The binder covers a largely helical face of a DUF6455 domain-containing protein from Marinobacterium, where exposed hydrophobic side chains lie among acidic and basic ones. All the structures and binding effects here are computed, and none has been measured.

The target: MGIIRHIDDRLELMGLMLEATGADLARLSGQTLETEFRSAAYRCLGCRREAECERWLSQEHHEDPAPDFCPNSELMNRTRMT

The starting design, a 79-residue minibinder: KKKKKKIIKKLIKEIKKAFKKAKKFSSYGYKSIKDDLSNLSAKEIKNVLLRFIILVEIVTGPDGSKSLWSIFPEFIKLQ

Backbone model:
Amino acid sequence: MGIIRHIDDRLELMGLMLEATGADLARLSGQTLETEFRSAAYRCLGCRREAECERWLSQEHHEDPAPDFCPNSELMNRTRMT
Amino acid sequence: KKKKKKIIKKLIKEIKKAFKKAKKFSSYGYKSIKDDLSNLSAKEIKNVLLRFIILVEIVTGPDGSKSLWSIFPEFIKLQ
Repeated sequence: MGIIRHIDDRLELMGLMLEATGADLARLSGQTLETEFRSAAYRCLGCRREAECERWLSQEHHEDPAPDFCPNSELMNRTRMT
Repeated sequence: KKKKKKIIKKLIKEIKKAFKKAKKFSSYGYKSIKDDLSNLSAKEIKNVLLRFIILVEIVTGPDGSKSLWSIFPEFIKLQ
């Protein structure tokens, strides 16, 4: 199941980015939460900058702004607690 | 603590139900649920849910993931 592993690996990166940026999905309304998350997940699955993402995540981050290369940077920066 | 355990049990139940319907229940999916939940923080459990909702939806179609989406708002607020 190579594609299932690939999907899971990509979504794990998204979760780590949410954590590293301090994004809090609970700040989304219940009605838009499903739509926003589904879109974010599929944007991450189509992302071609996995190496940049892994490199950024290998550095130390304490709720830093989401990097510009990330297709979900707008969502993350909008939901950050800072 | 009691609220967290209740939500986690509900999550496990719905994930198992969704994968059972898929007939393609992968050992990875079941193993990830078991291994990831045994010692996870609330934040880590949220990340597991986020991964599995999308994975189940891709494998089973939107009907298979519907019950997971219904508990998603309650679970995402878990702290």

Mutations are always on the binder, and each step is compared with the incumbent, the best design up to that point.

## Step 1: L55I/V56I

Both positions lie in the binder's third helix, where Leu55 grazes target Ile4 and Val56 makes no steady contact. The L55I/V56I change increases predicted affinity, and this becomes the incumbent. Ile55 packs against target Ile4 and Asp8, while Ile56 stays out of the interface. Closer packing at 55 is the likelier cause, though neither mutation is tested alone.

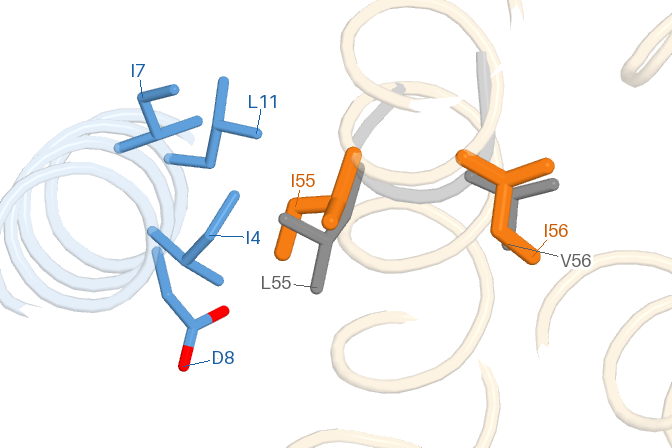
L55I/V56I near target Ile4, Ile7, Asp8 and Leu11, with old side chains gray, new ones orange and target residues blue. Only one of the repeated predictions is pictured each time, with dashes for its possible hydrogen bonds; the text goes by what most predictions agree on, which may be fewer bonds.

## Step 2: R51N/I54M

In the same helix, Arg51 forms a salt bridge with target Asp8 and lies against Leu11 and Glu12; Ile54 touches target Leu11, Phe37 and Ala41. The predicted effect on affinity is detrimental. Asn51 hydrogen-bonds to Asp8 but has no charge and no longer reaches Glu12, while Met54 trades Phe37 for target Tyr42. Either loss could be responsible.

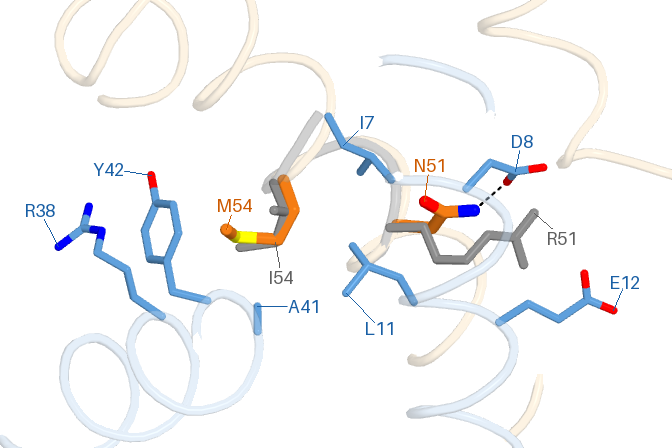
R51N/I54M with target Asp8, Leu11, Glu12, Ala41 and Tyr42.

## Step 3: K34G/I54L/I76V

The binder's Lys34 sits in a loop, clear of the target. Ile54 rests on target Leu11, Phe37 and Ala41, and Ile76, in the fourth helix, on target Leu25 and Leu33. Swap in these mutations and the binder is predicted to be much stronger, so all three carry forward. Gly34 makes no steady contact, Leu54 keeps Phe37 and Ala41, and Val76 adds target Ala26. Binder Lys43 also gains a hydrogen bond to the backbone of target Ala23. The binder may be seating better, but no single mutation can take the credit.

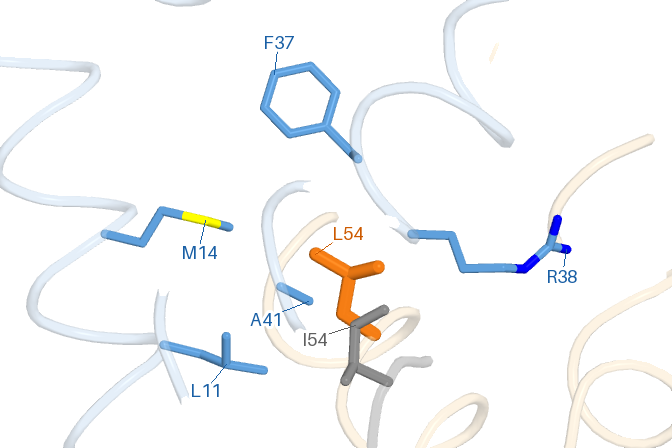
I54L with target Leu11, Met14, Phe37, Arg38 and Ala41.

## Step 4: N47Y/L50F

Asn47, in the third helix, touches target Leu18 and hydrogen-bonds to Glu19; Leu50 lies against target Leu25 and Phe37. Computed affinity drops sharply relative to the incumbent. Tyr47 loses the hydrogen bond, Phe50 exchanges Leu25 for target Met14, and binder Lys43 lets go of target Gly22 and Ala23. Two rings a turn apart may be too bulky here.

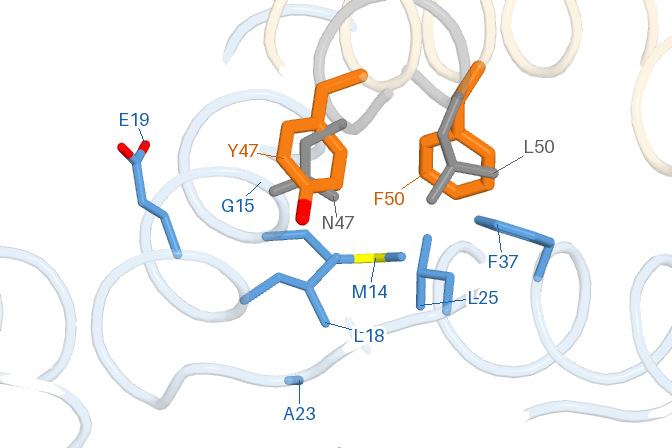
N47Y/L50F with target Met14, Leu18, Glu19, Leu25 and Phe37.

## Step 5: R51I/W69N

Arg51 pairs with target Asp8, and Trp69, in the fourth helix, covers target Leu33 and Glu34. The change greatly decreases predicted affinity. The variant cannot be placed reliably on the target, so its contacts are unknown. Removing a salt bridge and a broad aromatic surface together plausibly takes away too much.

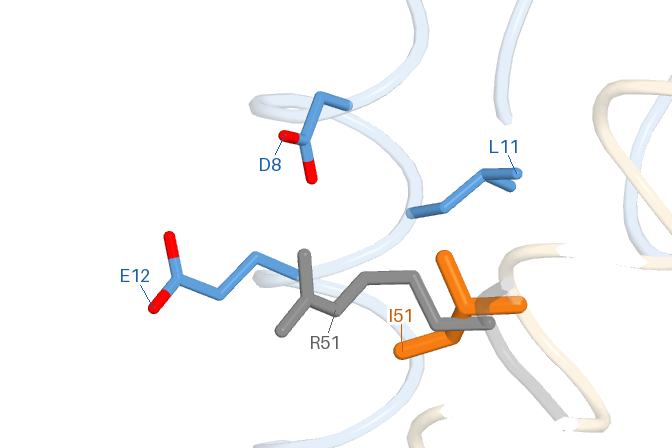
R51I laid onto the earlier design's pose, with target Asp8, Leu11 and Glu12.

## Step 6: E57S/V59I

Toward the end of the third helix, Glu57 forms a salt bridge with target Arg38, though it also sits near the like-charged Glu34. Val59 brushes target Ile4 and Ile7. The expected effect on affinity is strongly detrimental. Ser57 keeps only a hydrogen bond to Arg38, and Ile59 packs on Ile4. The lost charge pair is the natural suspect, although binder Lys43 also loses its hold on the target loop.

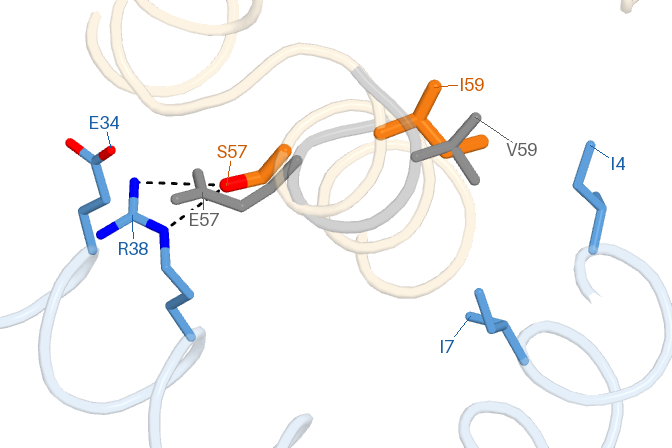
E57S/V59I with target Ile4, Ile7, Glu34 and Arg38.

## Step 7: L50Y/I55P/W69K

Leu50 contacts target Leu25 and Phe37, Ile55 target Asp8, and Trp69 target Leu33 and Glu34. With these mutations the binder is modelled as far weaker, and no trustworthy binding mode emerges. Proline within a helix breaks backbone hydrogen bonding, which could be enough, but the other two also disturb packing residues.

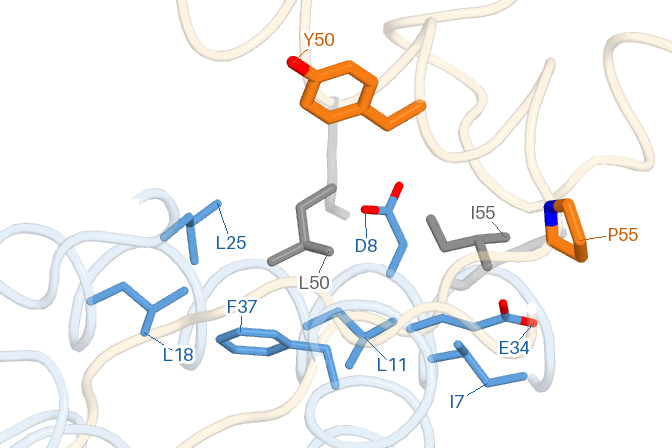
L50Y/I55P laid onto the earlier design's pose, with target Asp8, Leu11, Leu25 and Phe37.

## Step 8: Y28F/R51Q

Both residues engage target Asp8: Tyr28, from a loop, by a hydrogen bond while also touching target Ile4, and Arg51 by its salt bridge. Predicted affinity falls far below the incumbent's, and the modelled placement is uncertain. Phenylalanine lacks the hydroxyl and glutamine the charge, so Asp8 probably loses both interactions at once.

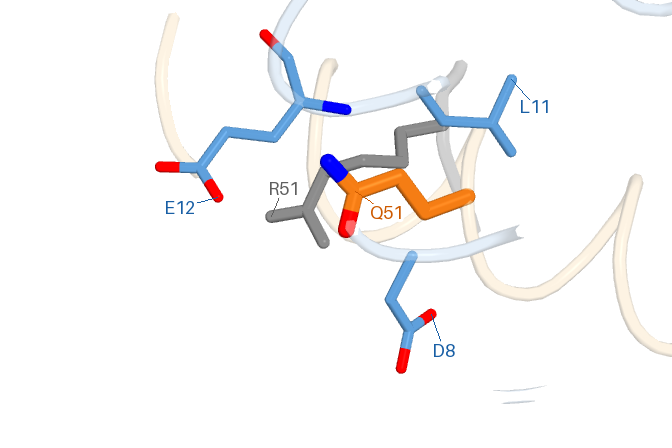
R51Q with target Asp8, Leu11 and Glu12.

## Step 9: I58W/V76Y

Ile58, in the third helix, nestles against target Ile7, Tyr42 and Leu45, and Val76 against target Leu25, Ala26 and Leu33. The change lowers computed affinity by a wide margin. The binder shifts, leaving Trp58 without a steady partner, although Tyr76 keeps its neighbours and adds target Phe37. These sites seem better sized for compact aliphatic side chains.

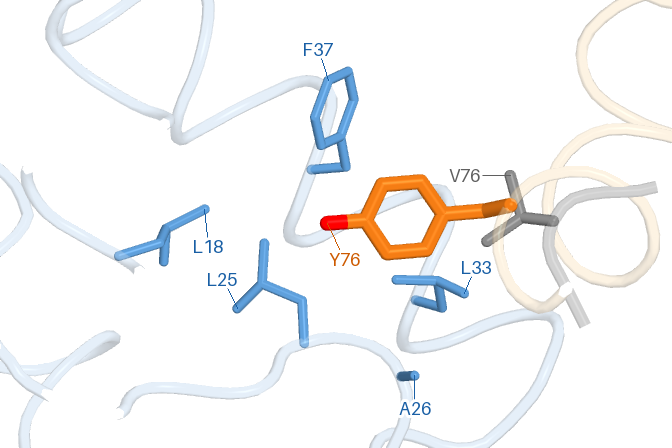
V76Y with target Leu25, Ala26, Leu33 and Phe37, the old binder laid onto the new pose.

## Step 10: E57D/K77H

Glu57 pairs with target Arg38, while Lys77, near the end of the fourth helix, has no steady contact. The predicted effect on affinity is beneficial, and this variant becomes the incumbent. Asp57 preserves the salt bridge. His77 packs on target Ala26 and Ser29 and hydrogen-bonds to the backbone of Leu28. That new grip may outweigh binder Trp69 and Phe72 leaving target Leu33, though the two mutations are not separated.

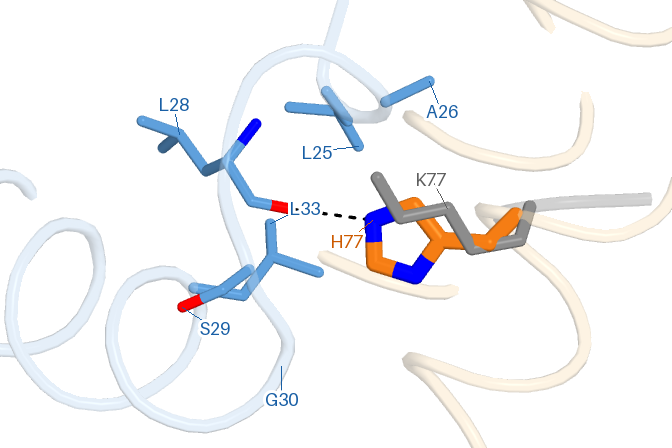
K77H with target Ala26, Leu28 and Ser29.

## Step 11: N47Y/P73K

Asn47 touches target Leu18, and Pro73, in the fourth helix, rests on target Gly30 and Leu33. Swap these in and the binder is expected to be weaker. Tyr47 reaches target Glu19, Leu25 and the Ala23 backbone, but Lys73 loses Leu33, and binder Leu50 and Ile58 lose target Leu25 and Leu45, respectively. The added contacts may come at the expense of existing packing.

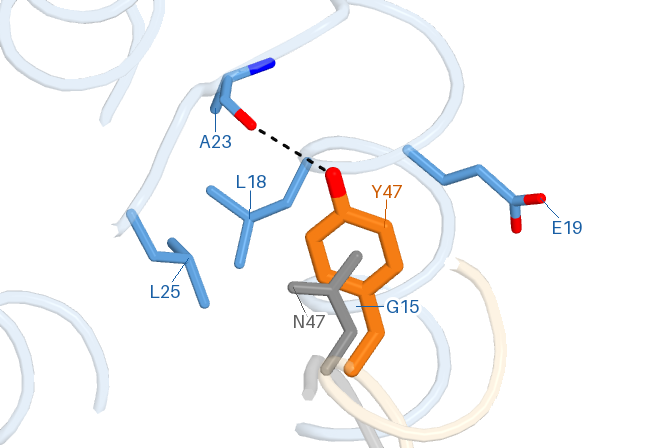
N47Y with target Leu18, Glu19, Ala23 and Leu25.

## Step 12: L50Y/R51K

Leu50 spans target Leu25 and Phe37, and Arg51 contacts target Asp8, Leu11 and Glu12. Predicted affinity is greatly decreased against the incumbent. Lys51 forms salt bridges with both acids, yet Tyr50 loses Leu25, as Phe50 did. A ring may fit poorly at 50, or lysine may be an inadequate stand-in for arginine's flat guanidinium group.

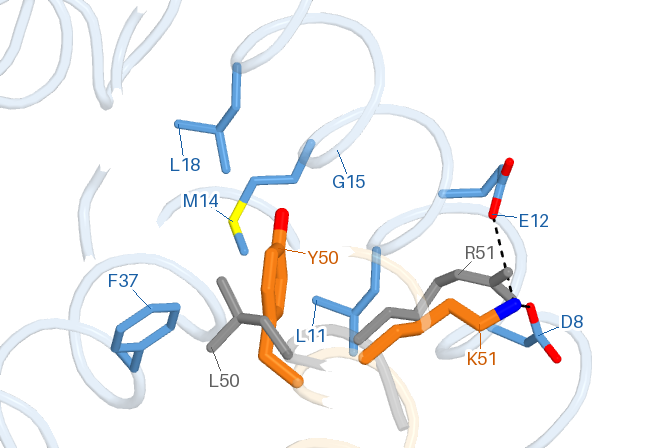
L50Y/R51K with target Asp8, Leu11, Glu12 and Phe37.

## Step 13: E44Q/N47Y

Glu44, early in the third helix, lies against target Glu19 despite their like charges, and Asn47 touches target Leu18. The change markedly decreases predicted affinity, with no dependable model of the complex. Removing a repulsion ought to help, so suspicion falls on Tyr47, now part of three setbacks, though never alone.

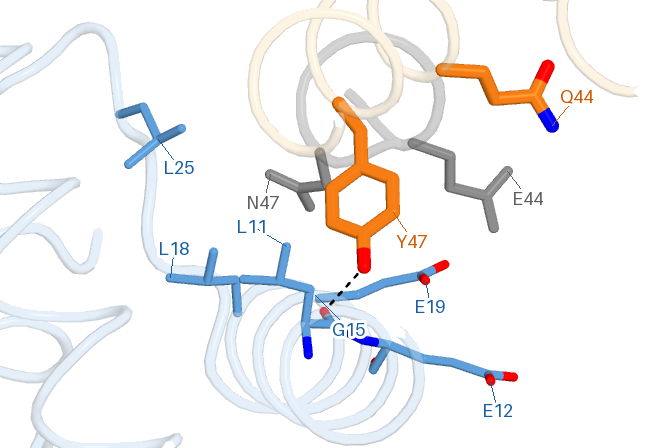
E44Q/N47Y with target Gly15, Leu18 and Glu19.

## Step 14: R51Q/H77F

Arg51 holds target Asp8, and His77 binds the target's Ala26, Ser29 and Leu28 backbone. The computed effect on affinity is severely detrimental, and the binder's position is again uncertain. Glutamine cannot form the salt bridge, nor can the phenylalanine ring make histidine's hydrogen bond, so both ends of the interface may loosen.

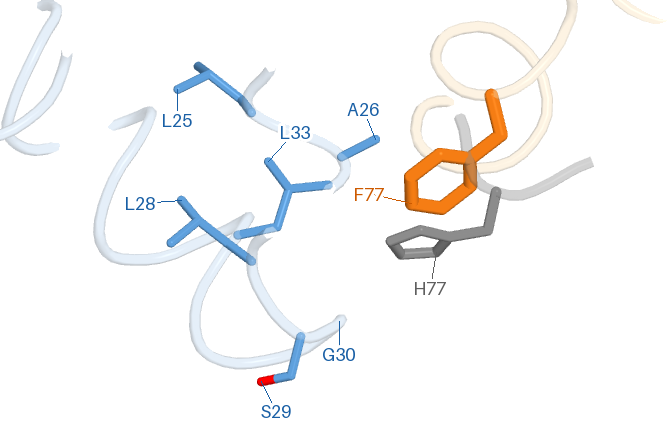
H77F with target Ala26, Leu28 and Ser29.

## Step 15: K43Y/D57A

Lys43, in the third helix, now only skims target Gly22, Ala23 and Glu63, while Asp57 pairs with target Arg38. These mutations leave a much weaker binder in the prediction. Tyr43 hydrogen-bonds to the backbone of target Leu18 and Ala23 and packs on Glu19 and Met81, but Ala57 hardly reaches Arg38. As with serine, losing the acid at 57 is the likely cost.

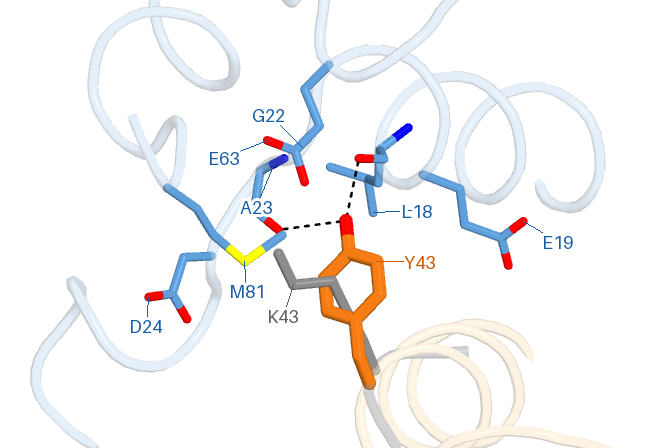
K43Y with target Leu18, Glu19, Ala23 and Met81.

## Step 16: K24R/E44D

Lys24, in a loop, grazes target Ile4, and Glu44 lies against target Glu19. Modelled affinity decreases relative to the incumbent. Arg24 is just as marginal, while Asp44 keeps the repulsion and gives up the packing. Binder Ile58 also loses target Leu45. These small differences do not clearly explain the result.

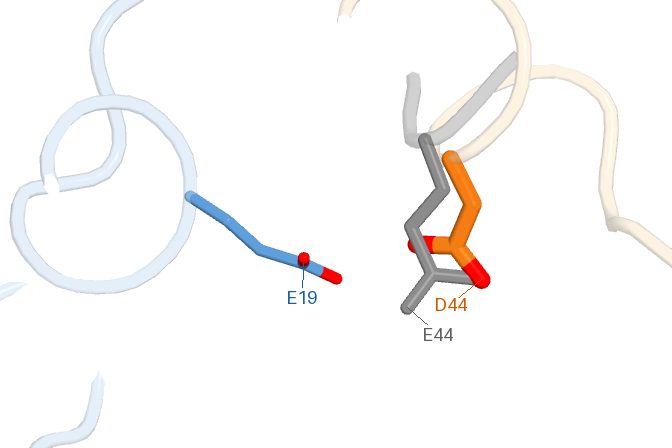
E44D beside target Glu19.

## What the target wants

The best design is the one from step 10, carrying K34G/I54L/L55I/V56I/E57D/I76V/K77H. It is predicted to bind far better than the start, with a confidently modelled interface.

Its sequence: KKKKKKIIKKLIKEIKKAFKKAKKFSSYGYKSIGDDLSNLSAKEIKNVLLRFILIIDIVTGPDGSKSLWSIFPEFVHLQ

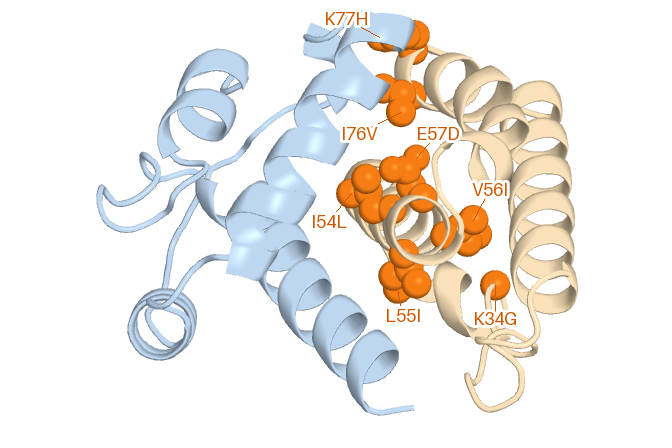
The final complex, target pale blue and binder pale orange, with side chains that differ from the start as orange spheres.

Since every step combines mutations, preferences at single positions are inferences. The predictions favor two charged anchors on the binder's third helix: arginine at 51 for target Asp8, supported by the hydroxyl of binder Tyr28, and an acid at 57 for target Arg38. Around them they favor medium-sized aliphatic residues, with Leu50 and Leu54 on target Phe37, Ile55 beside target Asp8, and Ile58 against target Ile7, Tyr42 and Leu45.

On the fourth helix they favor keeping Trp69 against target Glu34, Pro73 and Val76 on target Leu33, and a histidine at 77 that can hydrogen-bond to the target's loop backbone. They disfavor neutralizing either anchor, a proline within the third helix, and aromatic rings at 47, 50, 58 or 76, even where a ring adds contacts of its own.